The target is a DUF2383 domain-containing protein from Pseudomonas. Its site is a mostly helical surface, with acidic and polar side chains along the first helix and a more hydrophobic stretch on a later one. The binder is a 63-residue miniprotein with two helices.

Target sequence: MNDKTHTLNELIEITRDGERFYRHALGEVKSPELRQVFEEMAQVKNAVIQALAVKVAAGDEHPAQGGTLSGRLREAYADARAGLASDKDATYIVQLEATEDRILAAYEDALKEADADVQALLGIELPKIRACHARMSALKKSLA

Starting binder: MSEKRRRFLALILQAIRDYRERTRQAREFARNSGDPARTRRIFRRLRNYRRLILEYIREFRAQ

Modelled complex:
């Protein structure tokens, strides 16, 4: 597996962590409006994953099929916090915003070291990641 | 011990067990594979996981 494929697969894995976390949280939160937001976020993550997977497959490599061990721990931590919190929905918003911070940082780091081919792909996909981050950052700020 | 502390402790203990098991598996892979680049990536991911465990301990203690 070459460095380009490794980079893209790491992005797929951390983005899949995000998609899975949103789908998990969607089943846990009480607000119907919040469930709609989380579903939309999961759909964006899935679309980005598919775009990256197409690029990996075009290079005759196998796209990553899973997430990370850290992603599973983040979900479990969020559930533990929500189970003892007075505001369950706020707990998931905070934890998902932190996940968006990590996802955005991973994409920005990958861009710093990307060749022209990966830069072009990330030029298309990174604005979607930035928008997800901005939306969740605004939602977290609204909790104050 | 409060229920919140018991649940957090159980989570952390499980995460530590997972970390130790995955580290044991990673060491076995490193002995058998002859692929030092993949070995470095596996251990980097384990260090990131350990860092997350420590972060959650700090967040819990700050409350």

The structures are computed, and the effect of each change is inferred from them rather than measured. Each mutant is built on and compared with the working design, the best so far, and replaces it only if predicted to be better.

How would Leu11 to Ile and Arg45 to Gln change the interaction? Leu11, in the binder's first helix, packs on target Leu73, Ala76 and Tyr77. Arg45, in its second, forms a salt bridge with target Glu13.

They are predicted to strengthen it, and both are carried forward. Ile11 keeps only the Ala76 contact. Gln45 hydrogen-bonds to Glu13, while binder Arg41 takes over the salt bridge. That exchange may suit the acidic patch, but neither change is tested alone.

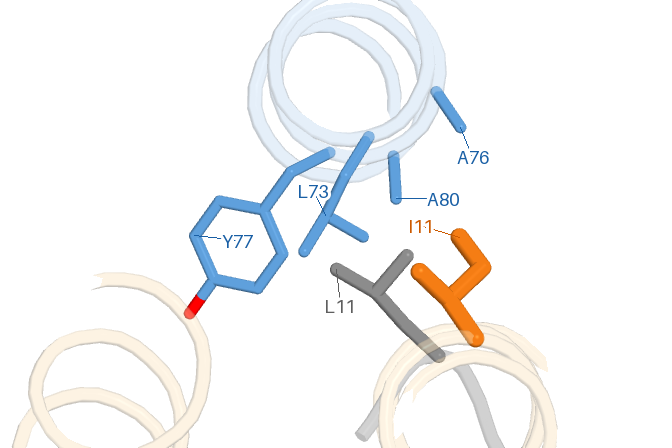
Leu11 to Ile beside target Leu73, Ala76, Tyr77 and Ala80, with the old side chain gray, the new one orange and the target's residues blue. Only one of the repeated predictions is pictured each time, with dashes for its possible hydrogen bonds; the discussion ignores those that don't recur across predictions.

Is a mutant with Ala37 to Gly and Tyr49 to Phe a better or worse binder? Both sit in the second helix, where Ala37 grazes target Asp3 and His6, and Tyr49 rests on target Leu69, Ser70 and Leu73.

Better, by prediction, and it becomes the working design. Phe49 keeps that packing and adds a backbone hydrogen bond with Ser70. Gly37 only brushes His6, but binder Asp35 and Arg38 now hydrogen-bond to it, and binder Arg40 pairs with Asp3. Glycine may let these neighbors settle closer, or the leucines may prefer a less polar ring.

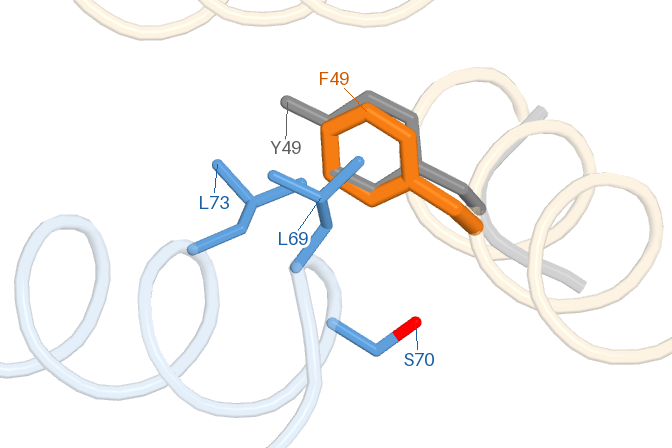
Tyr49 to Phe beside target Leu69, Ser70 and Leu73.

Is binding preserved, improved or reduced by Tyr56 to Phe? Late in the second helix, Tyr56 lies against target Leu73 and Tyr77.

Predicted binding is reduced. Phe56 keeps both contacts and adds target Arg74, but binder Glu59 loses its salt bridge with target Arg81, which may account for the drop.

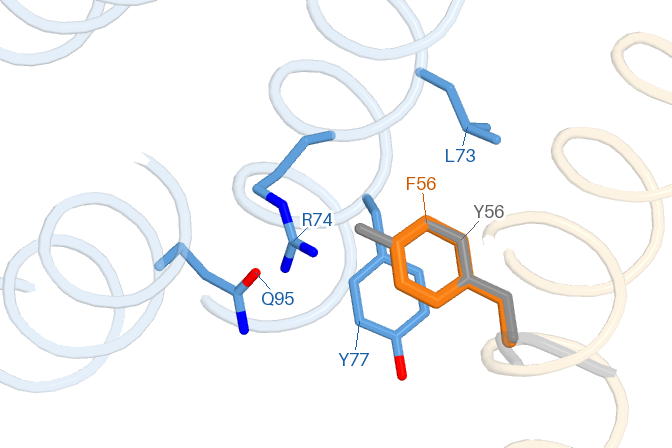
Tyr56 to Phe beside target Leu73, Arg74, Tyr77 and Gln95.

What would Gly37 to Ala and Phe49 to Leu do to the interaction? Gly37 brushes target His6, and Phe49 covers target Leu69, Ser70 and Leu73.

They would weaken it greatly, as modelled. Leu49 stops packing on Ser70. Ala37 presses on His6, and the links from binder Asp35 to His6 and binder Arg40 to target Asp3 disappear. Leucine may fill the ring's space poorly, though the alanine could also contribute.

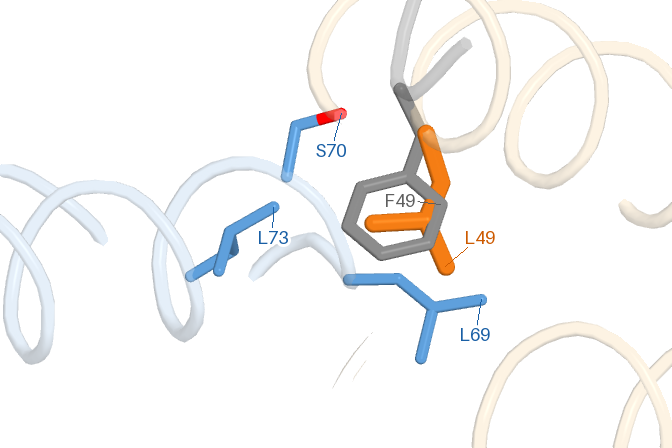
Phe49 to Leu beside target Leu69, Ser70 and Leu73.

Does Tyr56 to Met make a better or worse binder? The tyrosine's partners are still target Leu73 and Tyr77.

Predicted binding improves, and Met56 joins the working design. It touches the same two residues, while binder Gln45 reaches target Thr68 and binder Arg41 hydrogen-bonds to target His6. A few contacts elsewhere go. Since phenylalanine also lacks the hydroxyl and fares worse, the likelier advantage is a flexible chain that fits better than a rigid ring.

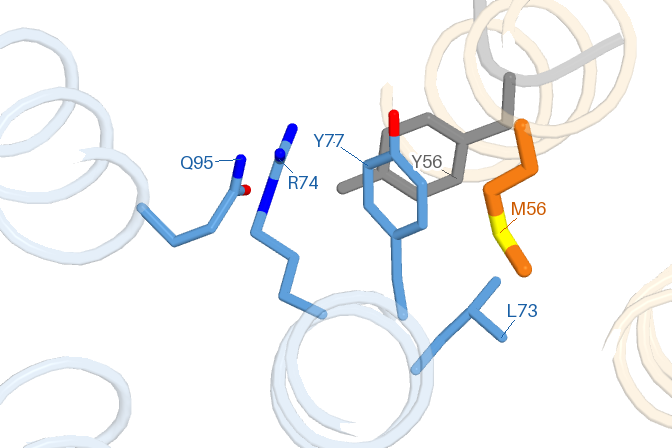
Tyr56 to Met beside target Leu73, Arg74, Tyr77 and Gln95.

Is binding preserved, improved or reduced after Lys4 to Glu and Gly37 to Glu? Lys4, early in the first helix, hydrogen-bonds to the backbone of target Gly83 near the like charge of target Lys88. Gly37 skims target His6.

It is predicted to be preserved, so the working design stays. Glu4 packs on Gly83 and target Leu84, and Glu37 on His6. Binder Asp35 and Arg38 lose their hydrogen bonds to His6, while binder Arg41 pairs with target Glu10. Relieved repulsion and new contacts may offset the losses.

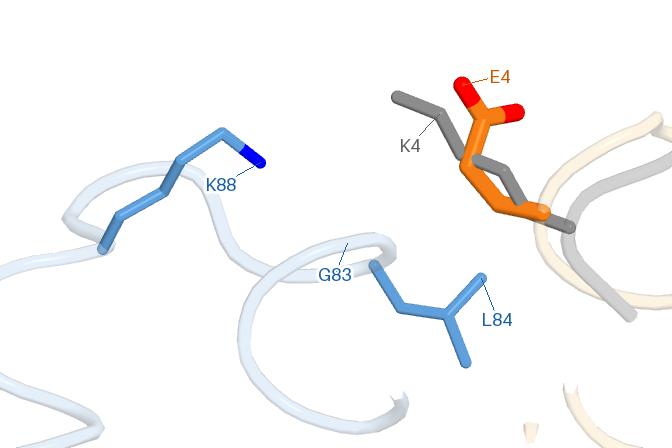
Lys4 to Glu beside target Gly83, Leu84 and Lys88.

How would Leu46 to Lys affect the interaction? Midway along the second helix, Leu46 packs against target Leu69.

A large weakening is predicted. Lys46 hardly reaches Leu69, and binder Phe49 loses its backbone hydrogen bond with target Ser70. A charged side chain is probably a poor cover for this hydrophobic spot.

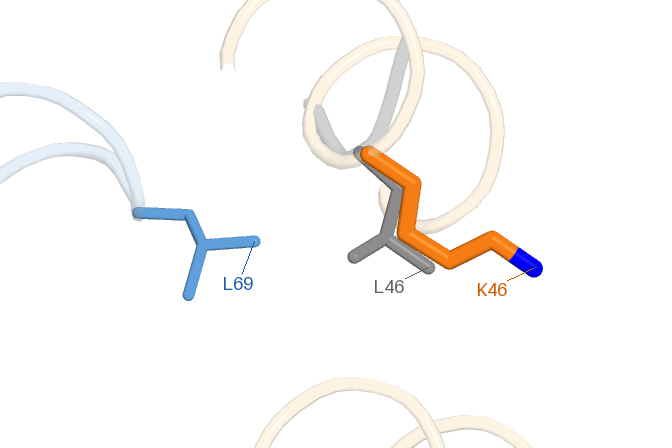
Leu46 to Lys beside target Leu69.

Would Arg44 to Lys bind better or worse? Arg44, in the second helix, forms a salt bridge with target Glu10.

Neither, as predicted binding is about the same. Lys44 makes the same bridge, suggesting that either positive side chain serves.

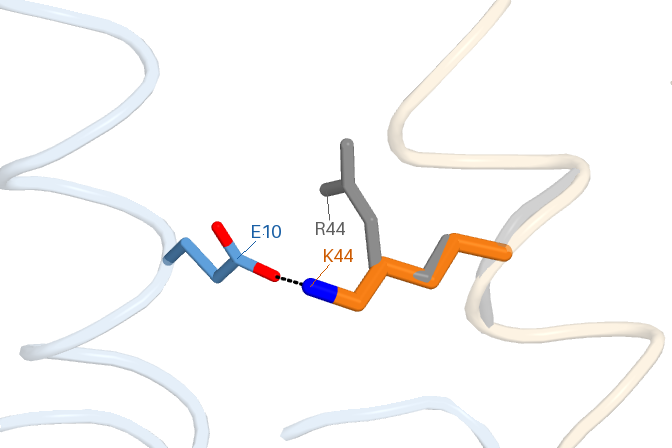
Arg44 to Lys beside target Glu10.

Do Arg41 to Val and Asn48 to Arg preserve, improve or reduce binding? From the second helix, Arg41 hydrogen-bonds to target His6, packs on target Glu10 and pairs with target Glu13. Asn48 only grazes target Ser70.

They reduce it in the prediction. Val41 retains just the Glu10 packing, and binder Gln45 lets go of target Leu69. Arg48 forms a salt bridge with Glu10, which apparently cannot replace the lost polar network.

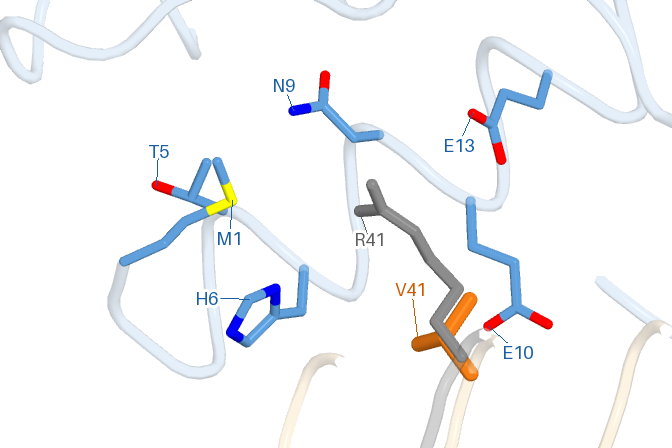
Arg41 to Val beside target Met1, Thr5, His6, Asn9, Glu10 and Glu13.

How would Ile11 to Arg and Leu46 to Phe alter the interaction? Ile11 rests on target Ala76, and Leu46 on target Leu69.

They are expected to weaken it sharply. Both new residues keep those partners, so the contacts do not explain the result. Added charge or bulk may fit these nonpolar spots badly.

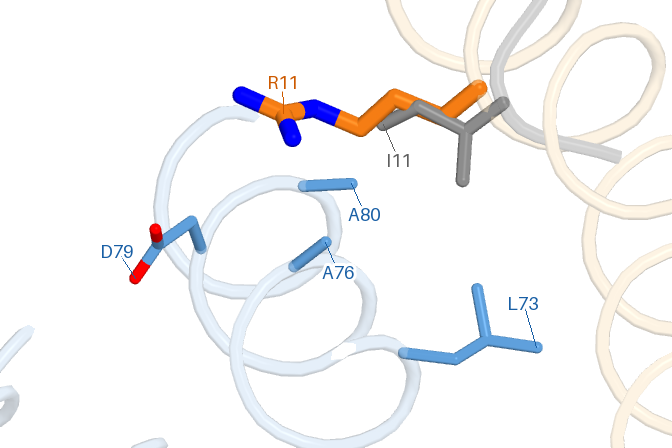
Ile11 to Arg beside target Leu73, Ala76, Asp79 and Ala80.

Is the binder better or worse with Asp35 to Met and Glu55 to Ala? Asp35, in the loop between the helices, hydrogen-bonds to target His6. Glu55, in the second helix, packs on and hydrogen-bonds to target Tyr77.

Far worse, as computed. Met35 finds no stable partner, Ala55 scarcely meets Tyr77, and binder Arg38 loses its backbone bond with His6. Removing polar links at both ends of the interface probably loosens it, though their shares are unknown.

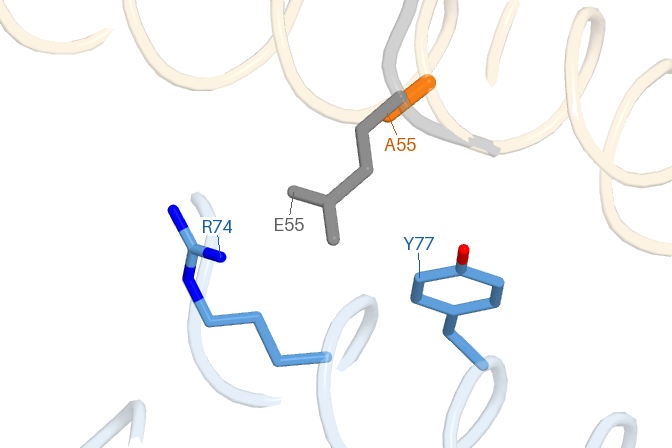
Glu55 to Ala beside target Arg74 and Tyr77.

Is binding preserved, improved or reduced with Asn48 to Asp and Phe49 to Ile? Asn48 lightly touches target Ser70, while Phe49 spans target Leu69, Ser70 and Leu73.

The prediction is that it is reduced. Asp48 gains a hydrogen bond to Ser70 and salt bridges with target Arg74 and Arg102, but Ile49 loses Leu73 and the backbone bond with Ser70. As with the leucine mutant, the missing ring is a plausible cause.

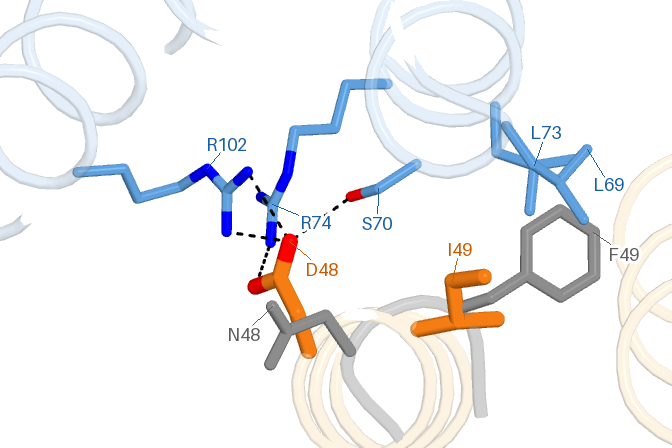
Phe49 to Ile and Asn48 to Asp beside target Leu69, Ser70, Leu73, Arg74 and Arg102.

What would Arg22 to Glu and Leu52 to Asn do? Arg22, in the first helix, lies on target Leu69. Leu52, in the second, packs against target Leu73, Arg74 and Tyr77.

They would greatly weaken the modelled interaction. Glu22 still touches Leu69. Asn52 hydrogen-bonds to Arg74 but leaves Leu73 and Tyr77, so lost hydrophobic packing is the likelier culprit, although the charge reversal may matter too.

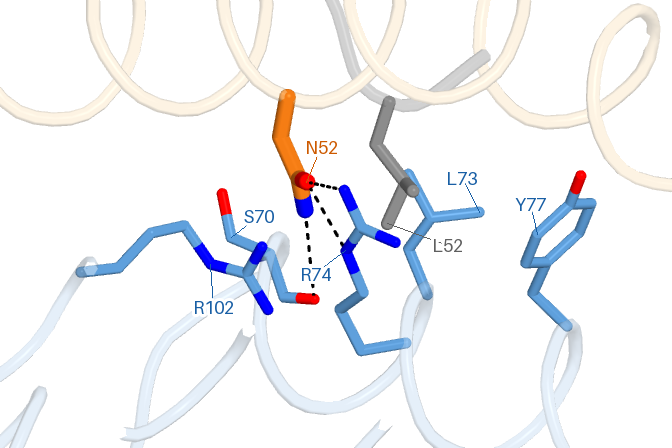
Leu52 to Asn beside target Ser70, Leu73, Arg74, Tyr77 and Arg102.

Does Arg38 to Ser bind better or worse? Early in the second helix, Arg38 packs on target His6 and makes a backbone hydrogen bond with it.

Predicted binding is about the same. Ser38 loses the packing but keeps the bond, so the long side chain seems dispensable.

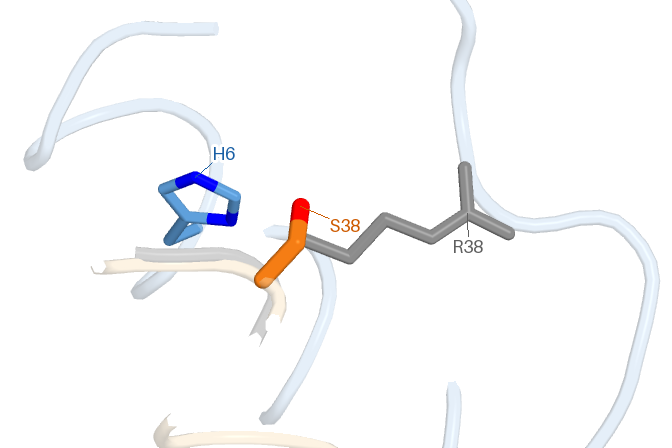
Arg38 to Ser beside target His6.

Do Asn48 to His and Leu52 to Tyr leave binding preserved, improved or reduced? Asn48 skims target Ser70, and Leu52 sits against target Leu73, Arg74 and Tyr77.

Predicted binding is much reduced. His48 makes a backbone hydrogen bond with Arg74, and Tyr52 hydrogen-bonds to target Gln95. However, both Tyr52 and binder Ala15 are now off Leu73, suggesting that the larger ring disturbs the central packing.

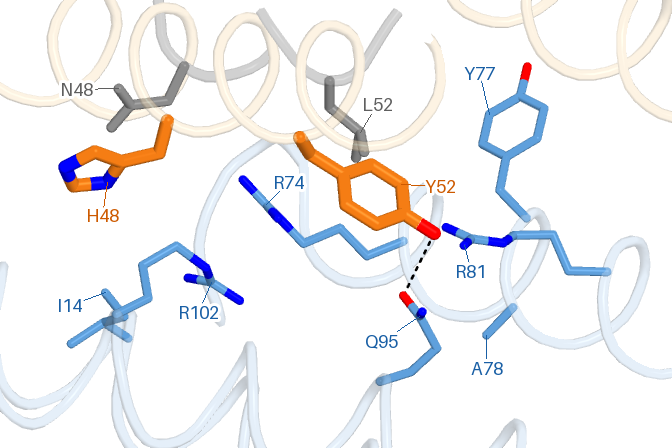
Leu52 to Tyr and Asn48 to His beside target Ile14, Arg74, Tyr77, Ala78, Arg81, Gln95 and Arg102.

How would Arg5 to Ile and Asp35 to Ser change the interaction? Arg5, in the first helix, grazes target Leu84, and Asp35 hydrogen-bonds to target His6.

They are predicted to weaken it greatly. The mutant cannot be placed reliably on the target, so its contacts offer no explanation. Both mutants lacking Asp35 fare badly, but each carries another change.

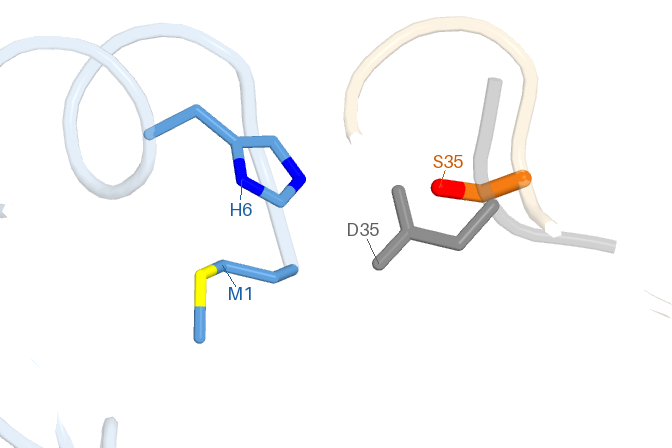
Asp35 to Ser beside target Met1 and His6, with the mutant overlaid on the working design's pose.

The best design overall carries Leu11 to Ile, Ala37 to Gly, Arg45 to Gln, Tyr49 to Phe and Tyr56 to Met. It is predicted to bind far better than the start, with a confidently modelled interface.

Final binder: MSEKRRRFLAIILQAIRDYRERTRQAREFARNSGDPGRTRRIFRQLRNFRRLILEMIREFRAQ

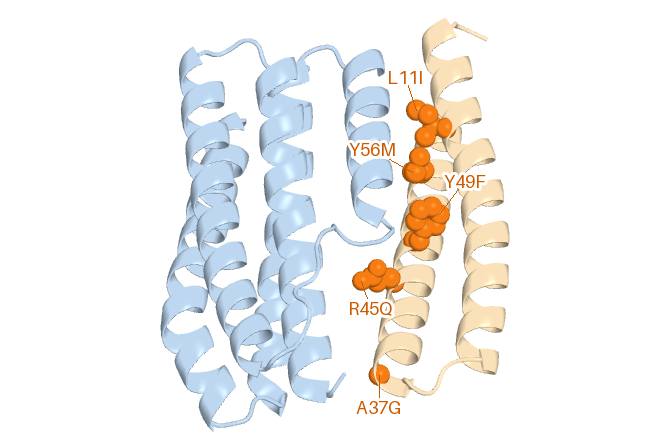
The final complex, with the target pale blue, the binder pale orange and side chains that differ from the start as orange spheres.

So what does this target want from a binder? The predictions favor well-fitted nonpolar side chains over target Leu69, Leu73, Ala76 and Tyr77: binder Leu46, Phe49, Leu52 and a flexible Met56, supported by Phe8, Ile11 and Ala15. Facing target Asp3, His6, Glu10 and Glu13, they favor a polar network of binder Asp35, Arg40, Arg41, Gln45 and either arginine or lysine at 44. Binder Glu55 and Glu59 add polar links to target Tyr77 and Arg81, while positions 4, 37 and 38 appear more forgiving.

The predictions argue against lysine at binder position 46 and phenylalanine at 56. Less certainly, because the changes come in pairs, they disfavor losing the ring at 49, putting polar or bulkier residues at 52, adding charge at 11, and removing Asp35, Arg41 or Glu55. No new salt bridge or hydrogen bond at 48 makes up for the change that accompanies it.